Tuning a nanobody against a NifU domain

The target was a NifU C-terminal domain-containing protein, from the NIF system for iron-sulfur cluster assembly: MQDKVKDVLDKVRPYLVRDGGNVELVGIEGGTVKVKLVGACAGCPHSQMTLKNGIEKILKQEIPEVTEVVAV

The starting binder was a nanobody of 120 residues: QVQLQESGGGLVQAGGSLRLSCAASGSTDSIDETGWYRQAPGKEREQVAGILSDGSTDYADSVKGRFTISRDNDTVYLQMNSLKPEDTAVYYCAALIVGDSVDEPFERYWGQGTQVTVSS

Structure prediction before any mutation:
Amino acid sequence: MQDKVKDVLDKVRPYLVRDGGNVELVGIEGGTVKVKLVGACAGCPHSQMTLKNGIEKILKQEIPEVTEVVAV
Amino acid sequence: QVQLQESGGGLVQAGGSLRLSCAASGSTDSIDETGWYRQAPGKEREQVAGILSDGSTDYADSVKGRFTISRDNDTVYLQMNSLKPEDTAVYYCAALIVGDSVDEPFERYWGQGTQVTVSS
Repeated sequence: MQDKVKDVLDKVRPYLVRDGGNVELVGIEGGTVKVKLVGACAGCPHSQMTLKNGIEKILKQEIPEVTEVVAV
Repeated sequence: QVQLQESGGGLVQAGGSLRLSCAASGSTDSIDETGWYRQAPGKEREQVAGILSDGSTDYADSVKGRFTISRDNDTVYLQMNSLKPEDTAVYYCAALIVGDSVDEPFERYWGQGTQVTVSS
């Protein structure tokens, strides 16, 4: 699962980097994927939530074993 | 496509107020969040405020209590009160659209920026 998560995040990352941000994989515990939003993406909690929800939607789509994504 | 036009920047004395406007046009019904960002010389761009499509708002700690984001139709405002010299920056409005596909997971559109200068 970790390799699949990294592959998906690598596809998403250019869109965040274009806007001055980035995403880091912090860890995976069961079906929970922990990410850290950095740079311009680390601003307001609602902006982090919107980005986290978008990443979560894509990860669940690509990797059925993913049950949730949390931003740390 | 979304186009954003900022206005309302300028020079103001410390303790003063400014109101920035961000007029959106194009596919505005698709916007999930509109935010205000700022970038001072030599620093990274930071988000200072955001407003979601459902009207929920949030702020960076550095501006909380002083800045208010609001929306009227396709125009988003940033009311900036009790301005400090540290608030001096180019202010950008940005619209975020969350996509449905790993091939295009996010679309973000930026305005041209408006300068805010706060003198002591």

The site on the target combined a loop, Cys41 to Cys44, with helical surfaces. These offered greasy side chains such as Val12, Leu16, Leu51 and Ile55, along with polar ones such as Tyr15, Asp19, His46, Ser47 and Thr50. The nanobody's CDR2 loop began near the target's His46, while CDR3 lay across the helices. Numbering runs sequentially along each chain and follows no antibody scheme.

All structures here were computed, and each mutation's effect was inferred from how a model judged the interface, with nothing measured. Every trial was built on the running best, initially the starting design, and compared with it.

The first trial put lysine in place of Ser56 in CDR2, and predicted affinity was higher. Serine had only grazed the target's His46, whereas lysine rested against it, probably thanks to its longer reach. The binder's Asp58 also gained a hydrogen bond to the backbone of target Ser47, though its Leu96 drew away from target Thr50. This became the running best.

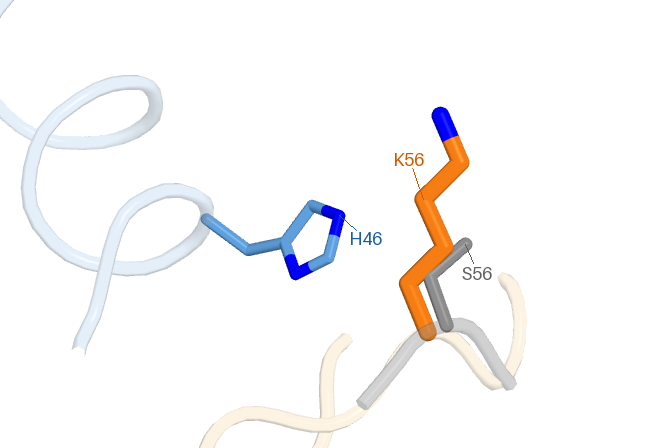
Lysine in place of Ser56 beside target His46, with the old side chain gray, the new one orange and target residues blue. The close-ups each come from a single predicted structure, whose polar contacts are dashed; the discussion ignores those that don't recur across predictions.

Threonine in place of Glu104 in CDR3 left predicted affinity about the same. Both side chains merely brushed the target's Tyr15, so the negative charge seemed to contribute little. The mutation was not kept.

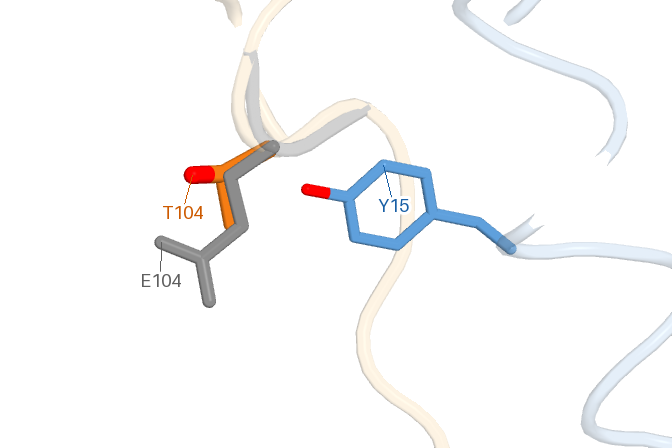
Threonine in place of Glu104, near target Tyr15.

Next came asparagine in place of Asp58, aspartate in place of Gly99 and asparagine in place of Asp103, together predicted to diminish binding sharply. The model could no longer place the nanobody reliably. Asp58 had lain against the target's Cys44 and His46 and hydrogen bonded to His46 and Ser47, while Gly99 and Asp103 had made backbone hydrogen bonds with target Lys57 and Tyr15. Asparagine keeps aspartate's shape without its charge, but no single mutation could be blamed.

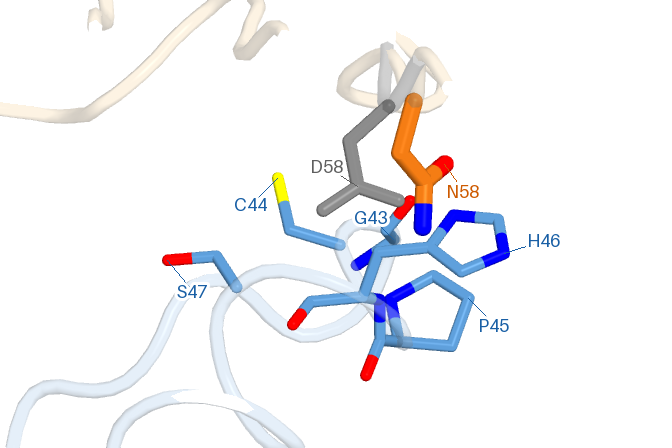
Asparagine in place of Asp58, laid onto the earlier pose, with target Gly43 through Ser47.

Within CDR3, leucine in place of Gly99, glutamine in place of Asp100 and threonine in place of Val102 were expected to hurt. Gln100 leaned on the target's Lys57 and hydrogen bonded to it, but the backbone bonds from positions 99 and 100 to target Lys57 and Gln61 disappeared. Valine had nestled among target Lys11, Ile58 and Glu62, and the more polar threonine kept only Glu62. The binder's Asp58 also lost its bond to the target's Ser47 backbone. These losses apparently outweighed closer contacts from binder Leu96 and Glu104.

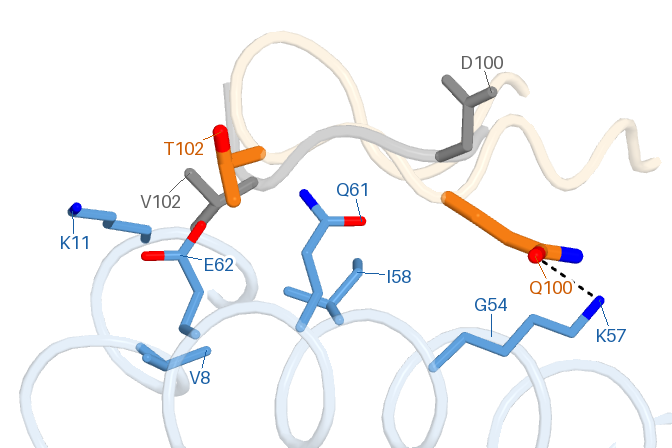
Threonine in place of Val102 and glutamine in place of Asp100, with target residues including Lys11, Lys57, Ile58, Gln61 and Glu62.

With glycine in place of Arg108 in CDR3, predicted affinity was lower, and the binding position became uncertain. Arginine had lain along the target's Asp19 and formed a salt bridge with it. Losing that charge pair was the likely cause, though glycine may also have loosened the loop.

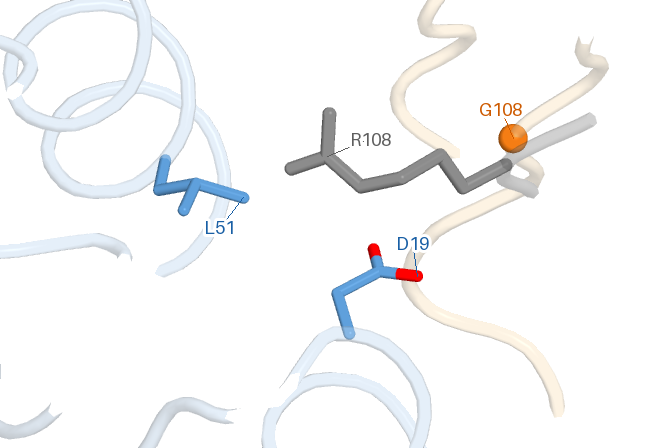
Glycine in place of Arg108, with target Asp19 and Leu51.

Proline in place of Leu52, tryptophan in place of Asp58 and leucine in place of Phe106 made predicted affinity much lower, leaving no dependable model of the complex. Leu52 had touched the target's His46, and Phe106 had covered target Leu16, Leu51, Gly54 and Ile55. Proline constrains the backbone, tryptophan cannot mimic aspartate's hydrogen bonds, and leucine covers less surface than phenylalanine. Any of these could have mattered.

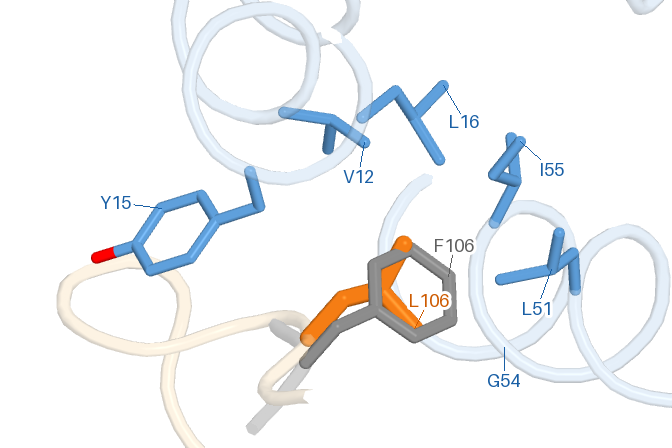
Leucine in place of Phe106, with target Val12, Tyr15, Leu16, Leu51, Gly54 and Ile55.

Another trial combined methionine in place of Leu52, tryptophan in place of Leu96 and glycine in place of Ser101, and it was expected to hurt badly. No clear binding arrangement emerged. In CDR3, Leu96 had only skimmed the target's Thr50 and Leu51, and Ser101 the target's Ile58 and Gln61. Such light contacts did not explain the drop, although a bulky tryptophan may have lacked room.

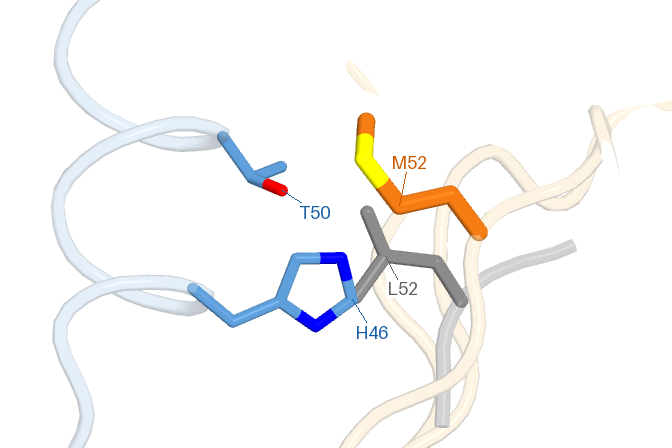
Methionine in place of Leu52, with target His46 and Thr50.

Arginine in place of Leu96, alanine in place of Ser101 and asparagine in place of Phe106 were predicted to diminish binding greatly, and the model failed to settle on a placement. The mutations put a charge near the target's Leu51 and a small polar group where an aromatic ring had covered greasy surface. Both are usually costly, but their effects were not separated.

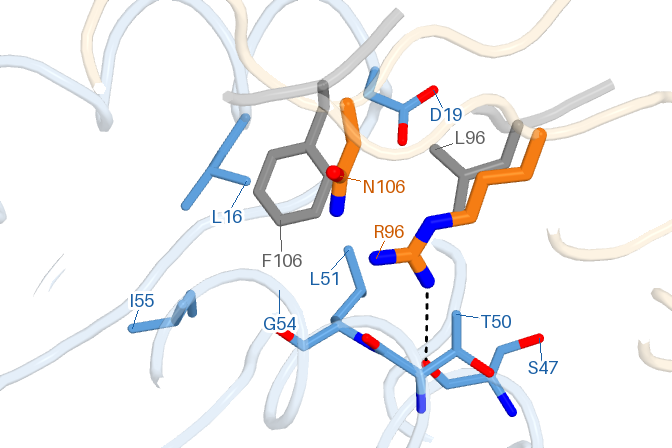
Asparagine in place of Phe106 and arginine in place of Leu96, with target residues including Leu16, Thr50, Leu51 and Ile55.

Serine in place of Thr57 and threonine in place of Tyr59, both in CDR2, joined tyrosine in place of Glu104, and the set was predicted to boost binding. None of the new side chains made much contact, and position 57 lost a backbone hydrogen bond to the target's His46. The gains came from the binder's framework: Asp61 met target Ala42 with a backbone-to-backbone hydrogen bond, and Lys64 bonded to the backbone of target Gly43, while binder Gln47 left target Cys44. Smaller CDR2 residues may have let the framework approach that loop, but no mutation was tested alone. All three entered the running best.

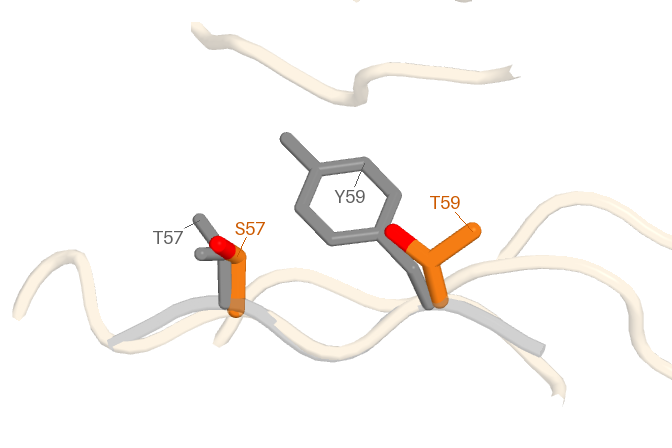
Threonine in place of Tyr59 and serine in place of Thr57, with no target residue close enough to draw.

Predicted affinity hardly moved with arginine in place of the new Ser57. Like serine, it stayed at the fringe of the target's His46. Some of the framework's contact with target Ala42 and Gly43 slipped without evident cost, and serine was retained.

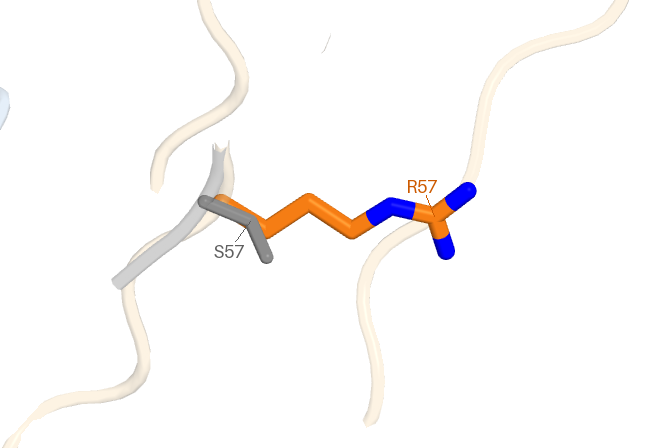
Arginine in place of Ser57, with no target residue near enough to show.

Methionine in place of Leu52, glutamate in place of Asp58 and glutamate in place of Asp103 gave a far lower predicted affinity and no trustworthy placement. Glutamate preserves the charge but holds it one carbon farther out, which could have upset Asp58's hydrogen bonds to the target's His46 and Ser47. The other mutations could also have contributed.

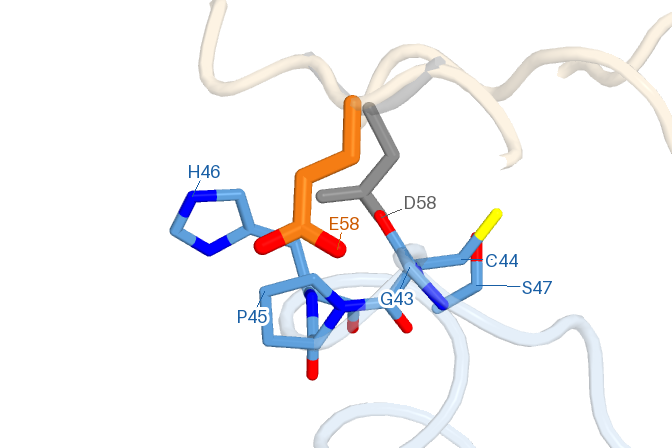
Glutamate in place of Asp58, laid onto the earlier pose, with target Gly43 through Ser47.

Glutamine in place of Leu52 was expected to help. It preserved leucine's contact with the target's His46 and added a hydrogen bond to target Thr50. An amide tip evidently suited this polar patch, offering a partner to a hydroxyl that leucine could not bond with. The mutation joined the running best.

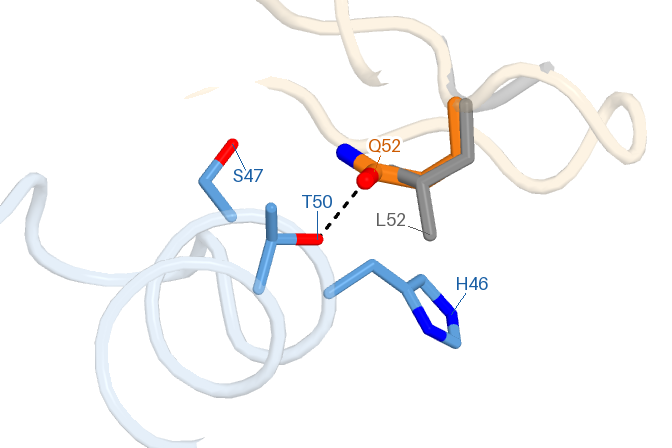
Glutamine in place of Leu52, with target His46, Ser47 and Thr50.

In CDR1, leucine in place of Asp32 was predicted to diminish binding severely, and the nanobody's position became unclear. Aspartate had made only glancing contact with the target's Thr50, so the contacts did not account for this. It may have supported the shape of the binder's own loops.

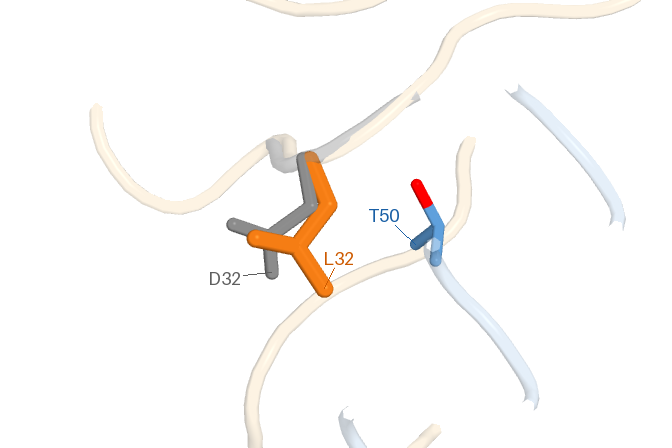
Leucine in place of Asp32, laid onto the earlier pose, near target Thr50.

Phenylalanine in place of Asp58, serine in place of Asp100 and lysine in place of Val102 were expected to hurt a great deal. No reliable complex was modelled. Phenylalanine's ring could not reproduce the hydrogen bonds to the target's His46 and Ser47, and lysine brought a positive charge to a spot beside target Lys11 and Ile58. Asp100's backbone bond to target Gln61 was also at stake, so the cause remained open.

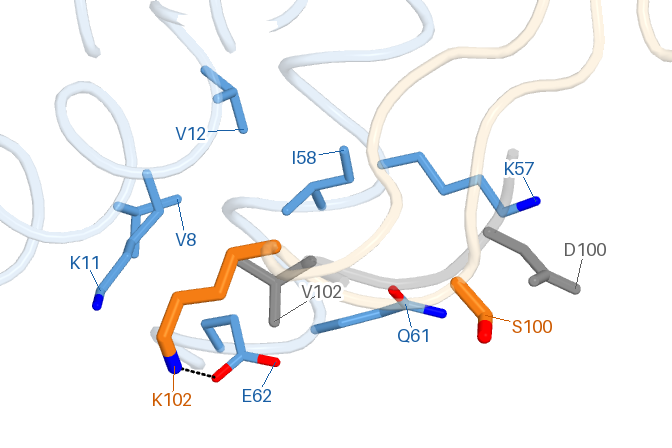
Lysine in place of Val102 and serine in place of Asp100, with target residues including Lys11, Lys57, Ile58, Gln61 and Glu62.

Predicted affinity was also much lower with leucine in place of Asp100, valine in place of Phe106 and glutamine in place of Arg108, which left the binding position unresolved. Valine was probably too small for a patch where phenylalanine now also reached the target's Val12 and Tyr15, and neutral glutamine could not form a salt bridge with target Asp19. Each mutation's share was unknown.

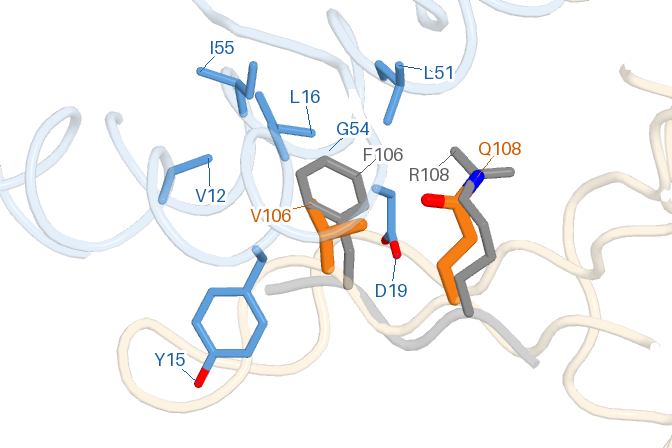
Valine in place of Phe106 and glutamine in place of Arg108, with target residues including Val12, Tyr15, Leu16, Asp19, Leu51 and Ile55.

Alone, glutamate in place of Asp103 made no real difference to predicted binding and was not kept. The backbone hydrogen bond to the target's Tyr15 survived, although binder Phe106 eased away from that residue. This suggested that the earlier drop with Glu103 owed more to the accompanying Met52 or Glu58.

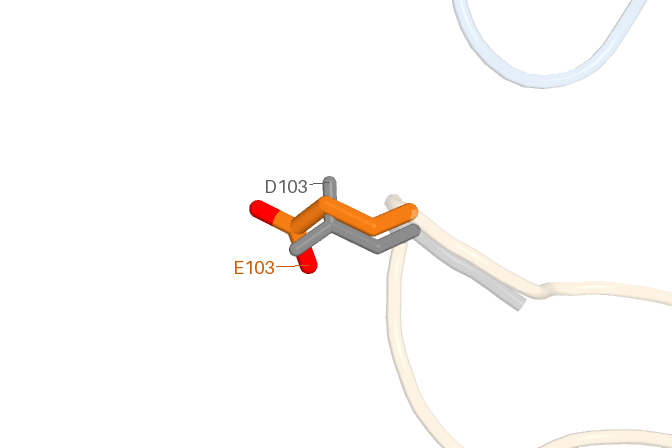
Glutamate in place of Asp103, with no target residue within drawing range.

Valine in place of Leu96 lowered predicted affinity. Leucine had lightly touched the target's Thr50 and Leu51, while the shorter valine kept no consistent contact, and binder Lys64 lost its bond to target Gly43. Leucine's reach seemed useful even at the edge of contact.

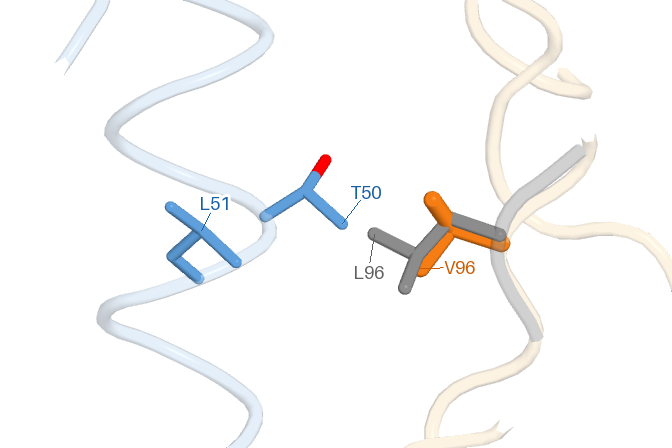
Valine in place of Leu96, with target Thr50 and Leu51.

With glycine in place of Asp58, predicted affinity was far lower. The position lost its hydrogen bonds to the target's His46 and Ser47 and kept only faint contact with Cys44 and His46. Binder Lys56 also left target His46, and binder Asp61 lost its backbone bond to target Ala42. New contacts from binder Glu33, Gln47 and Leu96 did not compensate. Asp58 thus appeared to anchor this side of the interface.

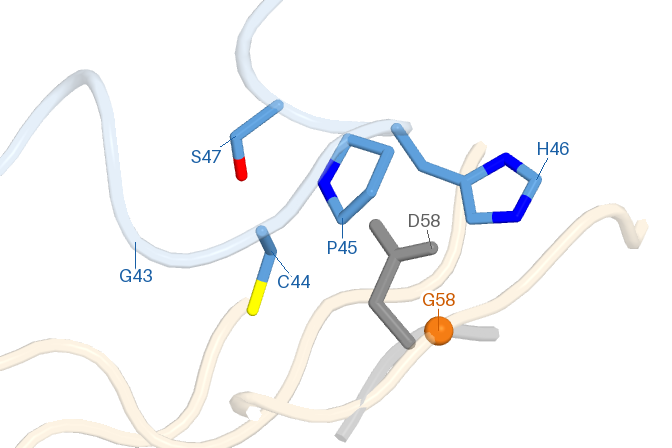
Glycine in place of Asp58, with target Gly43 through Ser47.

The best design overall carried Gln52, Lys56, Ser57, Thr59 and Tyr104. Its predicted affinity was much higher than the starting design's, though the modelled interface was only moderately confident.

Its sequence was: QVQLQESGGGLVQAGGSLRLSCAASGSTDSIDETGWYRQAPGKEREQVAGIQSDGKSDTADSVKGRFTISRDNDTVYLQMNSLKPEDTAVYYCAALIVGDSVDYPFERYWGQGTQVTVSS

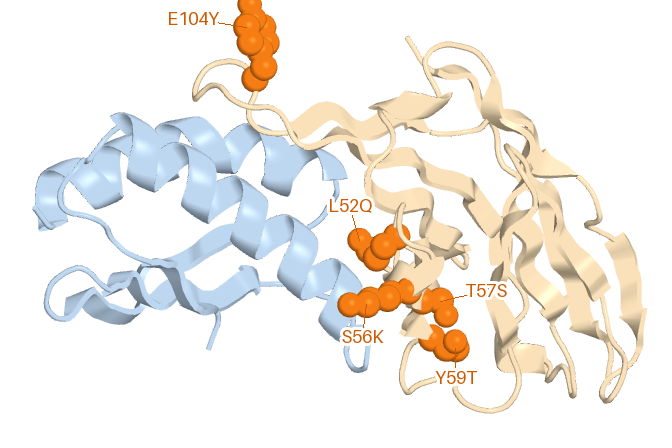
The whole final complex, with the target pale blue, the binder pale orange and side chains that differ from the start as orange spheres.

Around the target's Cys44, His46 and Ser47, the predictions favored a short, acidic hydrogen bonder at binder position 58, where every variant lacking aspartate fared much worse. Nearby they favored a long side chain at 56 to rest on target His46, and glutamine at 52 to bond with target Thr50. Ser57, Thr59 and Tyr104 were favored as a set, with the framework meeting target Ala42 and Gly43.

On the helices, the predictions favored a positive charge at binder position 108 opposite target Asp19, and leucine over valine at 96. They were also consistent with a large aromatic residue at 106 on the greasy patch and a small hydrophobic one at 102, though neither was tested alone. Binder positions 57, 103 and 104 tolerated the single mutations tried. The changes to avoid, by these predictions, were stripping away Asp58 or Arg108, shortening Leu96, and putting leucine in place of Asp32, however little it seemed to touch the target.